# Single replacements in a nanobody against a Burkholderiales I42 protein

The target is a protease inhibitor I42 family protein from Burkholderiales, and the sequence used may cover just one domain. The binder is a 119-residue nanobody.

Target sequence: MPIEISAQDPGASHTLALGDELSLHLDENPTTGYRWQFTQSGAGELALVDDRFVTGSAAPAPGAGGQRVLRFVARKPGEVRLEVANRRAWEPADSALERRVYAILIR

Starting nanobody: QVQLQESGGGLVQSGGSLRLSCAASRNISSFKFMGWYRQAPGNQRELVASILSDGYTYYVDSVKGRFTISRDIAENTVYLQMNSLNPEDTAVYYCKGLLDEGGRLENYWGKGTQVTVSS

Computed backbone of the complex, before any changes:
Amino acid sequence: MPIEISAQDPGASHTLALGDELSLHLDENPTTGYRWQFTQSGAGELALVDDRFVTGSAAPAPGAGGQRVLRFVARKPGEVRLEVANRRAWEPADSALERRVYAILIR
Amino acid sequence: QVQLQESGGGLVQSGGSLRLSCAASRNISSFKFMGWYRQAPGNQRELVASILSDGYTYYVDSVKGRFTISRDIAENTVYLQMNSLNPEDTAVYYCKGLLDEGGRLENYWGKGTQVTVSS
């Protein structure tokens, strides 16, 4: 039931039923000031219900970062563009290290 | 500066209830969401329940039907009512607020309150 995607997925589209969950796993090294930021189109069809940062234990290197995990619930039907950008908040948006757009259809 | 203060933890027998409170130094309606998280020894901190600025509530499966998140805007406080507690609920419980500051999402955490459920 939950769908898990990463920033590395190549612009995939996804279909959710109402009440389905979407977890977005984003590699992040916040010690560099780069943080993932997101926007969504529409009128709140995806509800952000969780935002956690987790460190990887499989290959722990000091300062290597971890994953930011964003959990959404599909609460309204519709088409949503979910855009994520790995950027420093004090720099222009066009300076993002990485940017992805995901097309989400909620039926 | 944003400050969150938890209270209401303690020791309770299995089957019992506790109510946690999280007092905020900022209007709780200004957060994108507020939530309760818990961390048992050896585990990562995990979501328990969240409440969005428009009142939408979300619960993880392990607590659905037993826990209720609510808020009192006038008291600037978020609550977690925990019923039918079992030893697996033993953890430090943290309040969190997610604030949108100029397009950047920032997490603010309380210090945590211990909940211990004895068999």

The site is mostly β-strand, centered on target residues A47 to D51, with E21, V73 and R75 toward one side and R35 and F38 toward the other. Residues are numbered sequentially along each chain, without an antibody numbering scheme.

All structures and binding outcomes here are computed predictions, with no affinity measurements behind them. Each mutant carries one replacement in the nanobody and is compared with the reference, the best design so far.

## K32W

K32W comes out far behind the starting design in the prediction. This CDR1 lysine only grazes target F38, and with tryptophan no reliable pose emerges. A rigid indole may not fit where a flexible chain does.

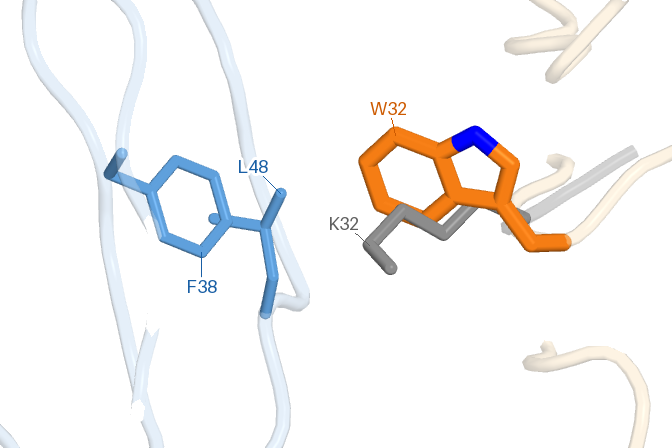
K32W laid onto the reference pose near target F38 and L48, with the old side chain gray, the new one orange and target residues blue. Here and below, any dashes link polar atoms that lie close in one sampled model; the text follows the consensus of the predictions, so the two can differ.

## F33I

With F33I, the prediction is about level. The CDR1 phenylalanine lies against target L48, V49 and D50, whereas isoleucine reaches only V49. The ring's broader contact apparently adds little, and the reference stays.

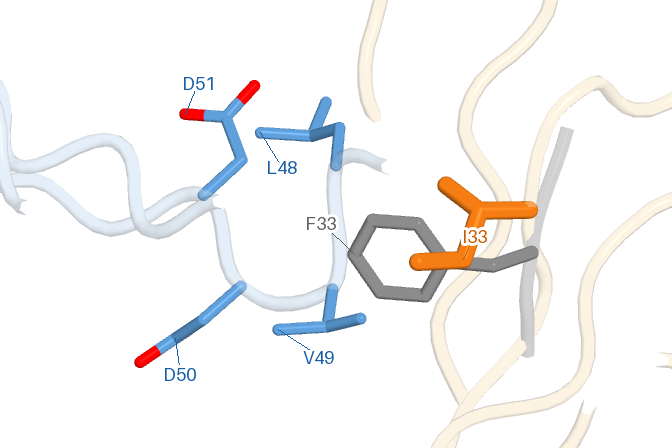
F33I beside target L48, V49, D50 and D51.

## L98H

The prediction puts L98H far behind. The CDR3 leucine brushes target L48 and D51, and the histidine mutant cannot be placed with confidence. A polar ring may suit this spot poorly, though such light contacts hardly explain the size of the drop.

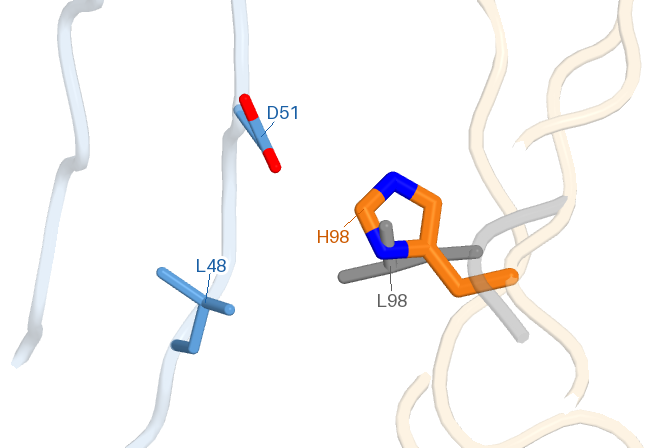
L98H laid onto the reference pose near target L48 and D51.

## K32Y

K32Y also falls far behind in the prediction. Tyrosine replaces the lysine at the edge of target F38, and the complex again becomes uncertain. Both aromatics fare alike, suggesting that ring bulk or the lost charge is costly here.

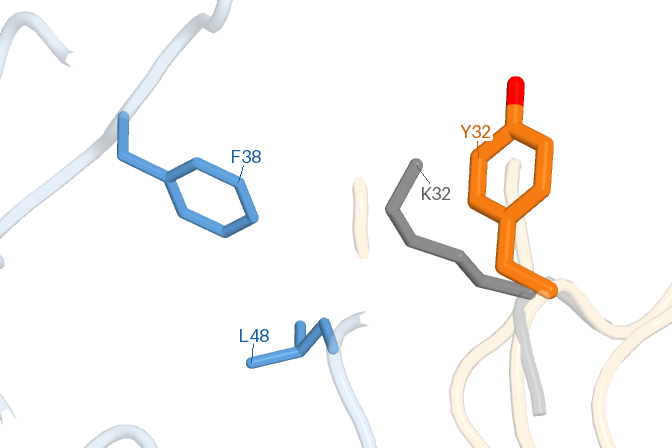
K32Y laid onto the reference pose near target F38 and L48.

## N107D

For N107D, the predicted result is far behind the reference. The CDR3 asparagine sits just within reach of target D51 and R68, while aspartate yields no dependable pose. It keeps the shape but loses a hydrogen-bond donor, and its charge may repel D51.

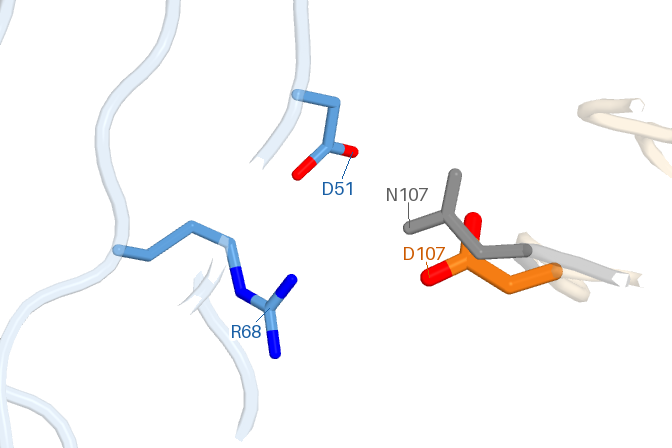
N107D laid onto the reference pose near target D51 and R68.

## S50W

S50W lands far behind in the prediction. The CDR2 serine hydrogen-bonds to the backbone of target V49, so it sits close against the strand. Tryptophan probably needs too much room, and no convincing complex forms.

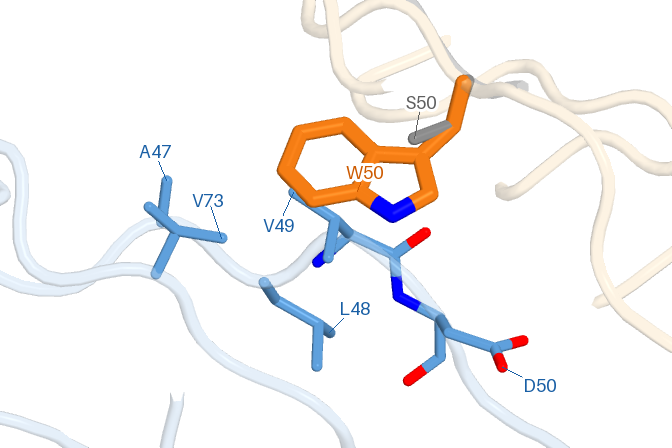
S50W laid onto the reference pose along target A47 to D50, with V73.

## S50R

S50R, too, comes out far behind in the prediction. Arginine could in principle trade the serine's bond to target V49 for a salt bridge with target D50, but the model finds no secure placement. Size is again the likely obstacle.

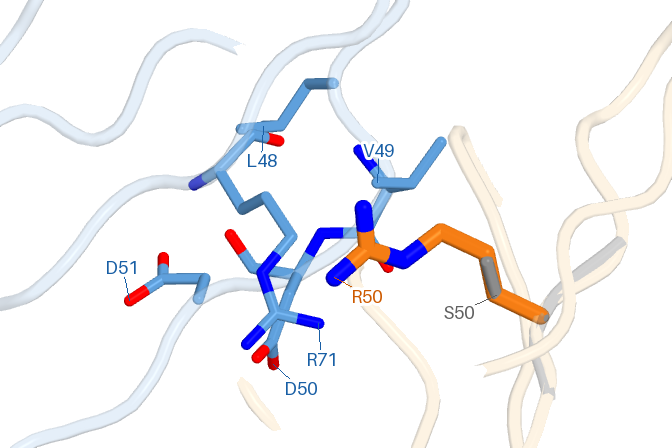
S50R laid onto the reference pose along target L48 to D51, with R71.

## K96P

The prediction places K96P behind the reference. The lysine at the base of CDR3 hydrogen-bonds to the backbone of target D51. Proline cannot donate that bond and restricts the nanobody's own backbone. The mutant adopts a different pose, with the proline against target P62.

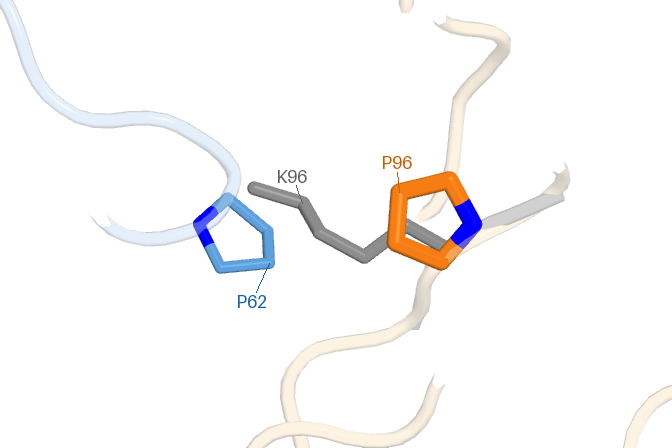
K96P near target P62, with the old binder laid onto the new pose.

## Y58W

Y58W trails far behind in the prediction. The CDR2 tyrosine hydrogen-bonds to target E21 and rests against E21, V49, R71 and V73. With tryptophan the pose is unresolved, plausibly because the larger ring lacks the hydroxyl and fits this patch differently.

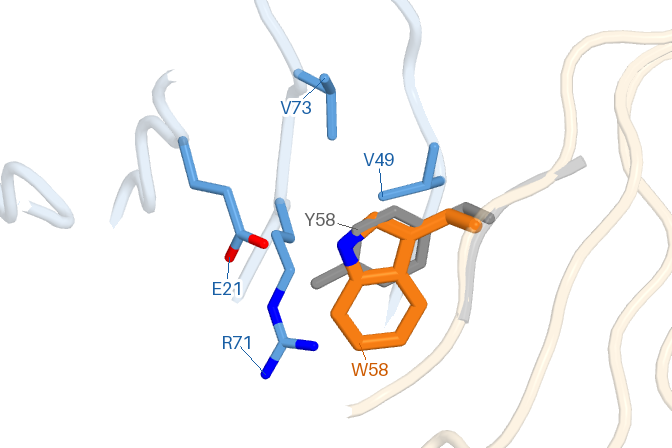
Y58W laid onto the reference pose among target E21, V49, R71 and V73.

## D54G

With D54G, the design drops far behind in the prediction. The CDR2 aspartate forms a salt bridge with target R75, and the glycine mutant has no trustworthy pose. Losing the charge pair is a likely cause, although glycine may also loosen the loop.

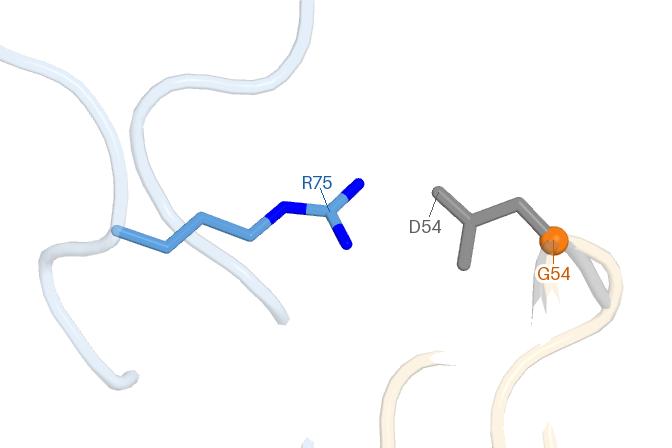
D54G laid onto the reference pose near target R75.

## N107K

N107K comes out far behind in the prediction. Lysine might pair with target D51, which the asparagine only skims, but it also brings positive charge near target R68. No reliable complex results. Since both charges fare badly, the position seems to prefer a compact, neutral side chain.

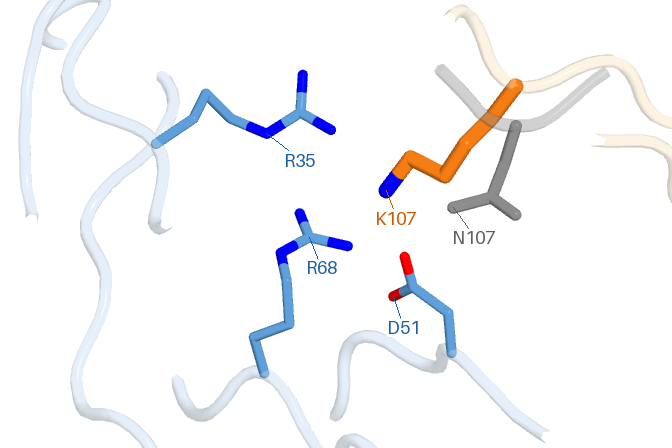
N107K laid onto the reference pose near target R35, D51 and R68.

## K96R

The prediction leaves K96R far behind. Arginine preserves the charge of the lysine that bonds to the backbone of target D51, yet the mutant cannot be docked confidently. Taken with proline, this suggests that lysine's particular shape and reach matter.

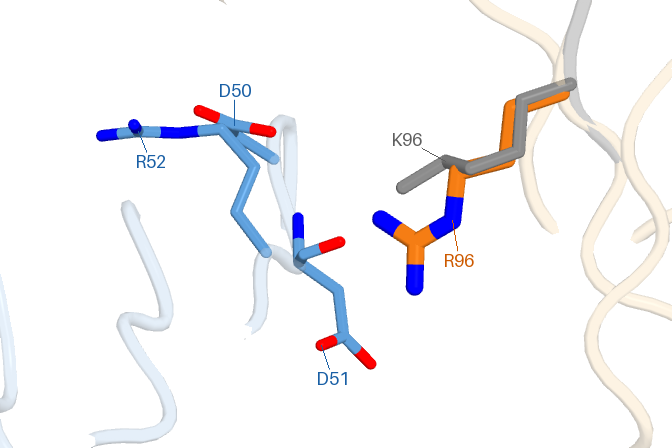
K96R laid onto the reference pose near target D50, D51 and R52.

## F33N

F33N comes out ahead in the prediction. The phenylalanine's packing along target L48 to D50 gives way to a hydrogen bond from asparagine to the L48 backbone. Nearby, nanobody Y37 gains a bond to the backbone of target D51 as nanobody K96 loses its own.

Isoleucine made no real difference here, so the gain probably comes from satisfying an exposed backbone group rather than just removing the ring. F33N becomes the reference.

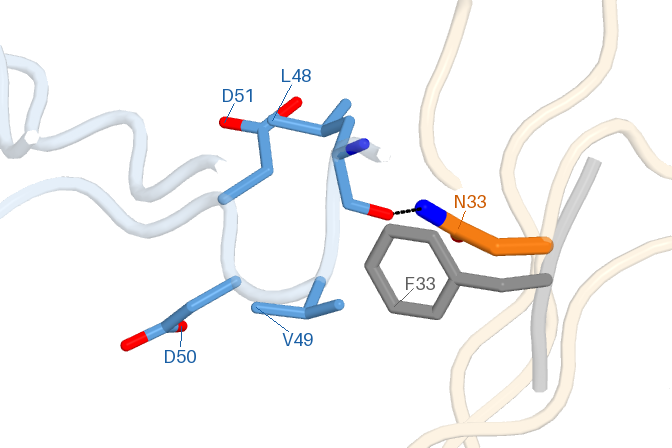
F33N beside target L48, V49, D50 and D51.

## Y56F

Y56F runs about even with the new reference in the prediction. The CDR2 tyrosine leans on target R75. Phenylalanine keeps that contact and adds target A47, while nanobody Y58 gains a hydrogen bond to target R71. The hydroxyl at position 56 looks dispensable, but the replacement is not kept.

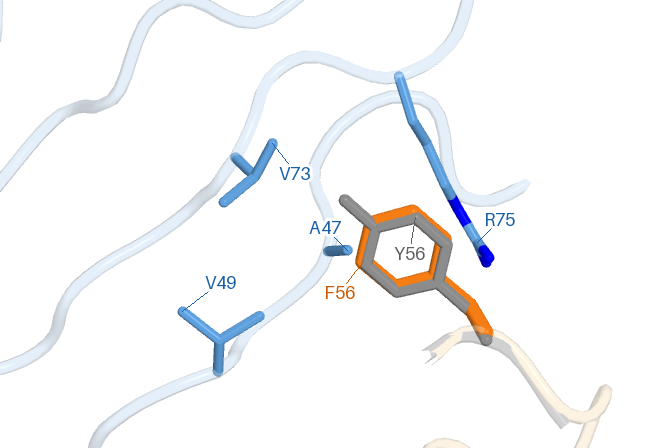
Y56F near target A47, V49, V73 and R75.

## Y58D

Y58D finishes far behind in the prediction. In this reference, the tyrosine bonds to target E21 and packs against E21, V49 and V73. Aspartate removes the ring and puts an acid near another acid, leaving no credible pose. With tryptophan also disfavored, both tyrosine's size and its hydroxyl may count.

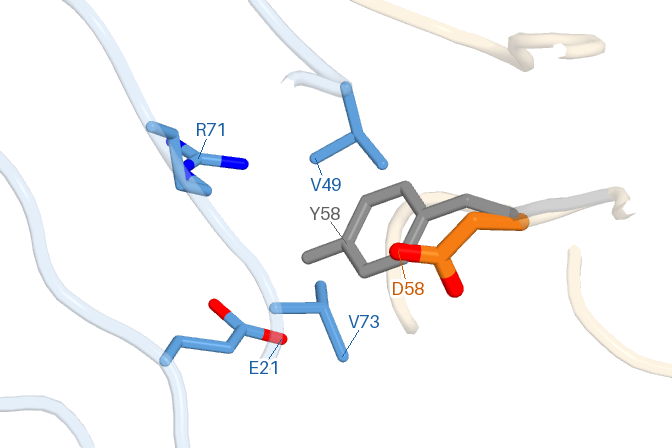
Y58D laid onto the reference pose among target E21, V49, R71 and V73.

## R104F

The prediction puts R104F ahead. The CDR3 arginine touches only target A89, whereas phenylalanine spreads across R35, Q37, R87 and A89. A neutral ring can lie against those long side chains, and it probably avoids repulsion from the target's arginines.

Elsewhere, nanobody K32 and L98 settle against target L48, and nanobody Y56 against target A47. The nanobody gives up Q44's contact with target V54, Y37's bond to the target D51 backbone and the bond from its L105 backbone to target Q37. The reference is now F33N/R104F.

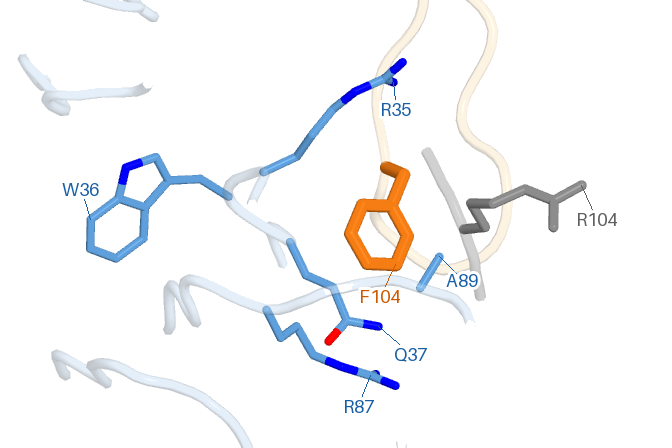
R104F beside target R35, W36, Q37, R87 and A89.

## F104P

F104P slips behind in the prediction. Proline keeps the phenylalanine's contacts with target R35 and A89 but misses Q37 and R87. The backbone hydrogen bonds from nanobody G102 to target Q37 and from nanobody G103 to target F38 disappear, as does nanobody L98's contact with target D51.

Nanobody K32 and L105 move against target F38, without making up the difference. The smaller ring likely covers too little and may reshape CDR3, so phenylalanine stays.

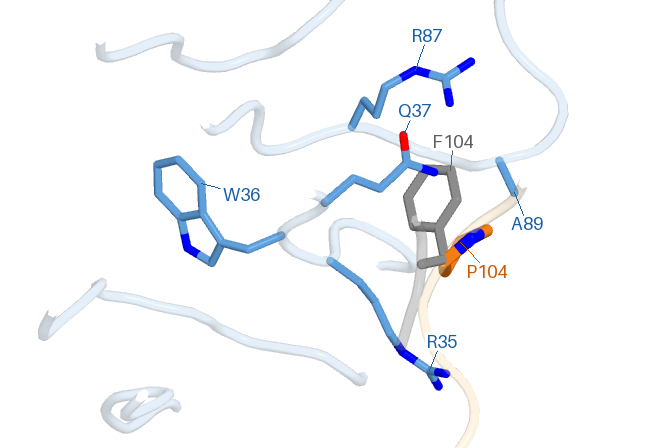
F104P beside target R35, W36, Q37, R87 and A89.

## G103V

For G103V, the prediction is essentially a tie. The CDR3 glycine forms a backbone-to-backbone hydrogen bond with target F38, while valine instead packs against target R87 and A89. Also lost are the bonds from the nanobody's G102 backbone to target Q37, its L105 backbone to target R68, and its N107 to target D51. New packing seems to offset the lost bonds, and glycine is retained.

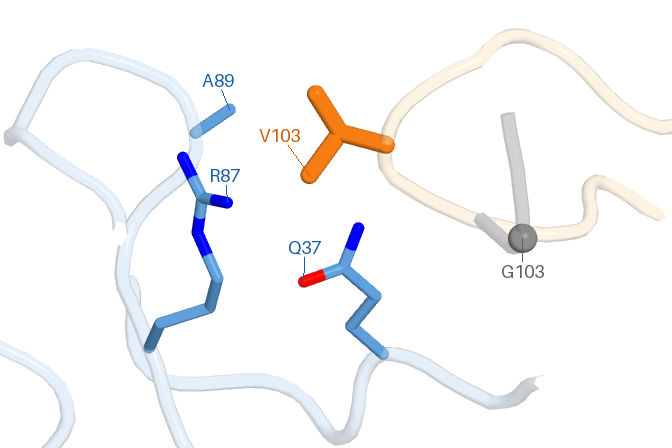
G103V near target Q37, R87 and A89, with the old binder laid onto the new pose.

## S50I

S50I comes out neither ahead nor behind in the prediction. Isoleucine keeps the serine's contact with target V49 but not its hydrogen bond. Nanobody L105 picks up target F38, while nanobody L47 and L98 lose target D50 and D51, respectively.

The bond is therefore replaceable in this background, which supports bulk as the problem with tryptophan and arginine. The reference is unchanged.

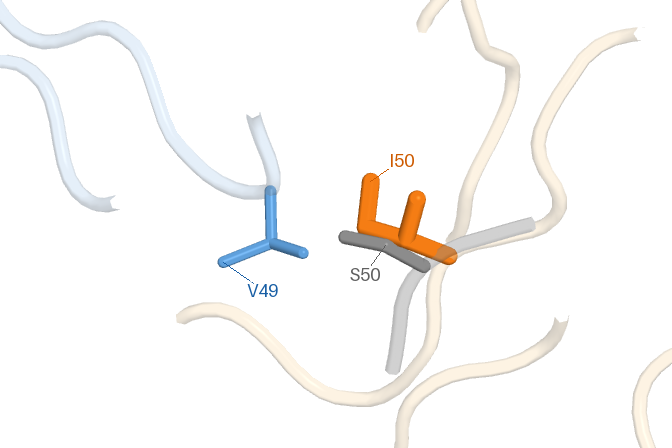
S50I beside target V49.

## What the predictions favor

The best design is F33N/R104F, which comes out far ahead of the starting nanobody in the prediction and has a confidently modeled interface.

Final nanobody: QVQLQESGGGLVQSGGSLRLSCAASRNISSFKNMGWYRQAPGNQRELVASILSDGYTYYVDSVKGRFTISRDIAENTVYLQMNSLNPEDTAVYYCKGLLDEGGFLENYWGKGTQVTVSS

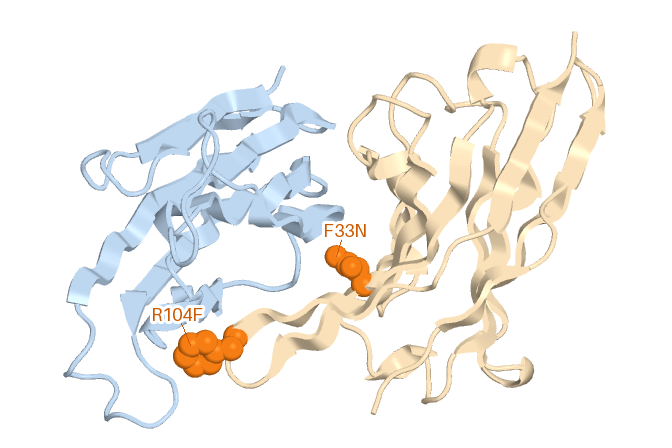
The final complex, with the target pale blue, the nanobody pale orange and the replaced side chains N33 and F104 as orange spheres.

Along the target's central strand, the predictions favor well-placed hydrogen-bond partners. Nanobody N33, S50 and K96 meet the backbone of target L48, V49 and D51, while nanobody Y37 and N107 bond to target D50 and D51. Position 33 does best with a small amide, and position 50 accepts serine or isoleucine. Nanobody K32 and L98 pack against target L48.

On the CDR2 side, the preferred arrangement has tyrosine at 58 spanning target E21, V49 and V73, aspartate at 54 paired with target R75, and either tyrosine or phenylalanine at 56. On the CDR3 side, it has a neutral aromatic ring at 104 over target R35, Q37, R87 and A89. In the final model, nanobody E106 also pairs with target R35, and the loop's backbone bonds to target Q37, F38 and R68.

The predictions argue against aromatics at nanobody position 32, very large side chains at 50, histidine at 98, either charge at 107 and proline at 96 or 104. They also favor leaving D54, Y58 and K96 in place, since even the seemingly conservative Y58W and K96R lose the predicted pose.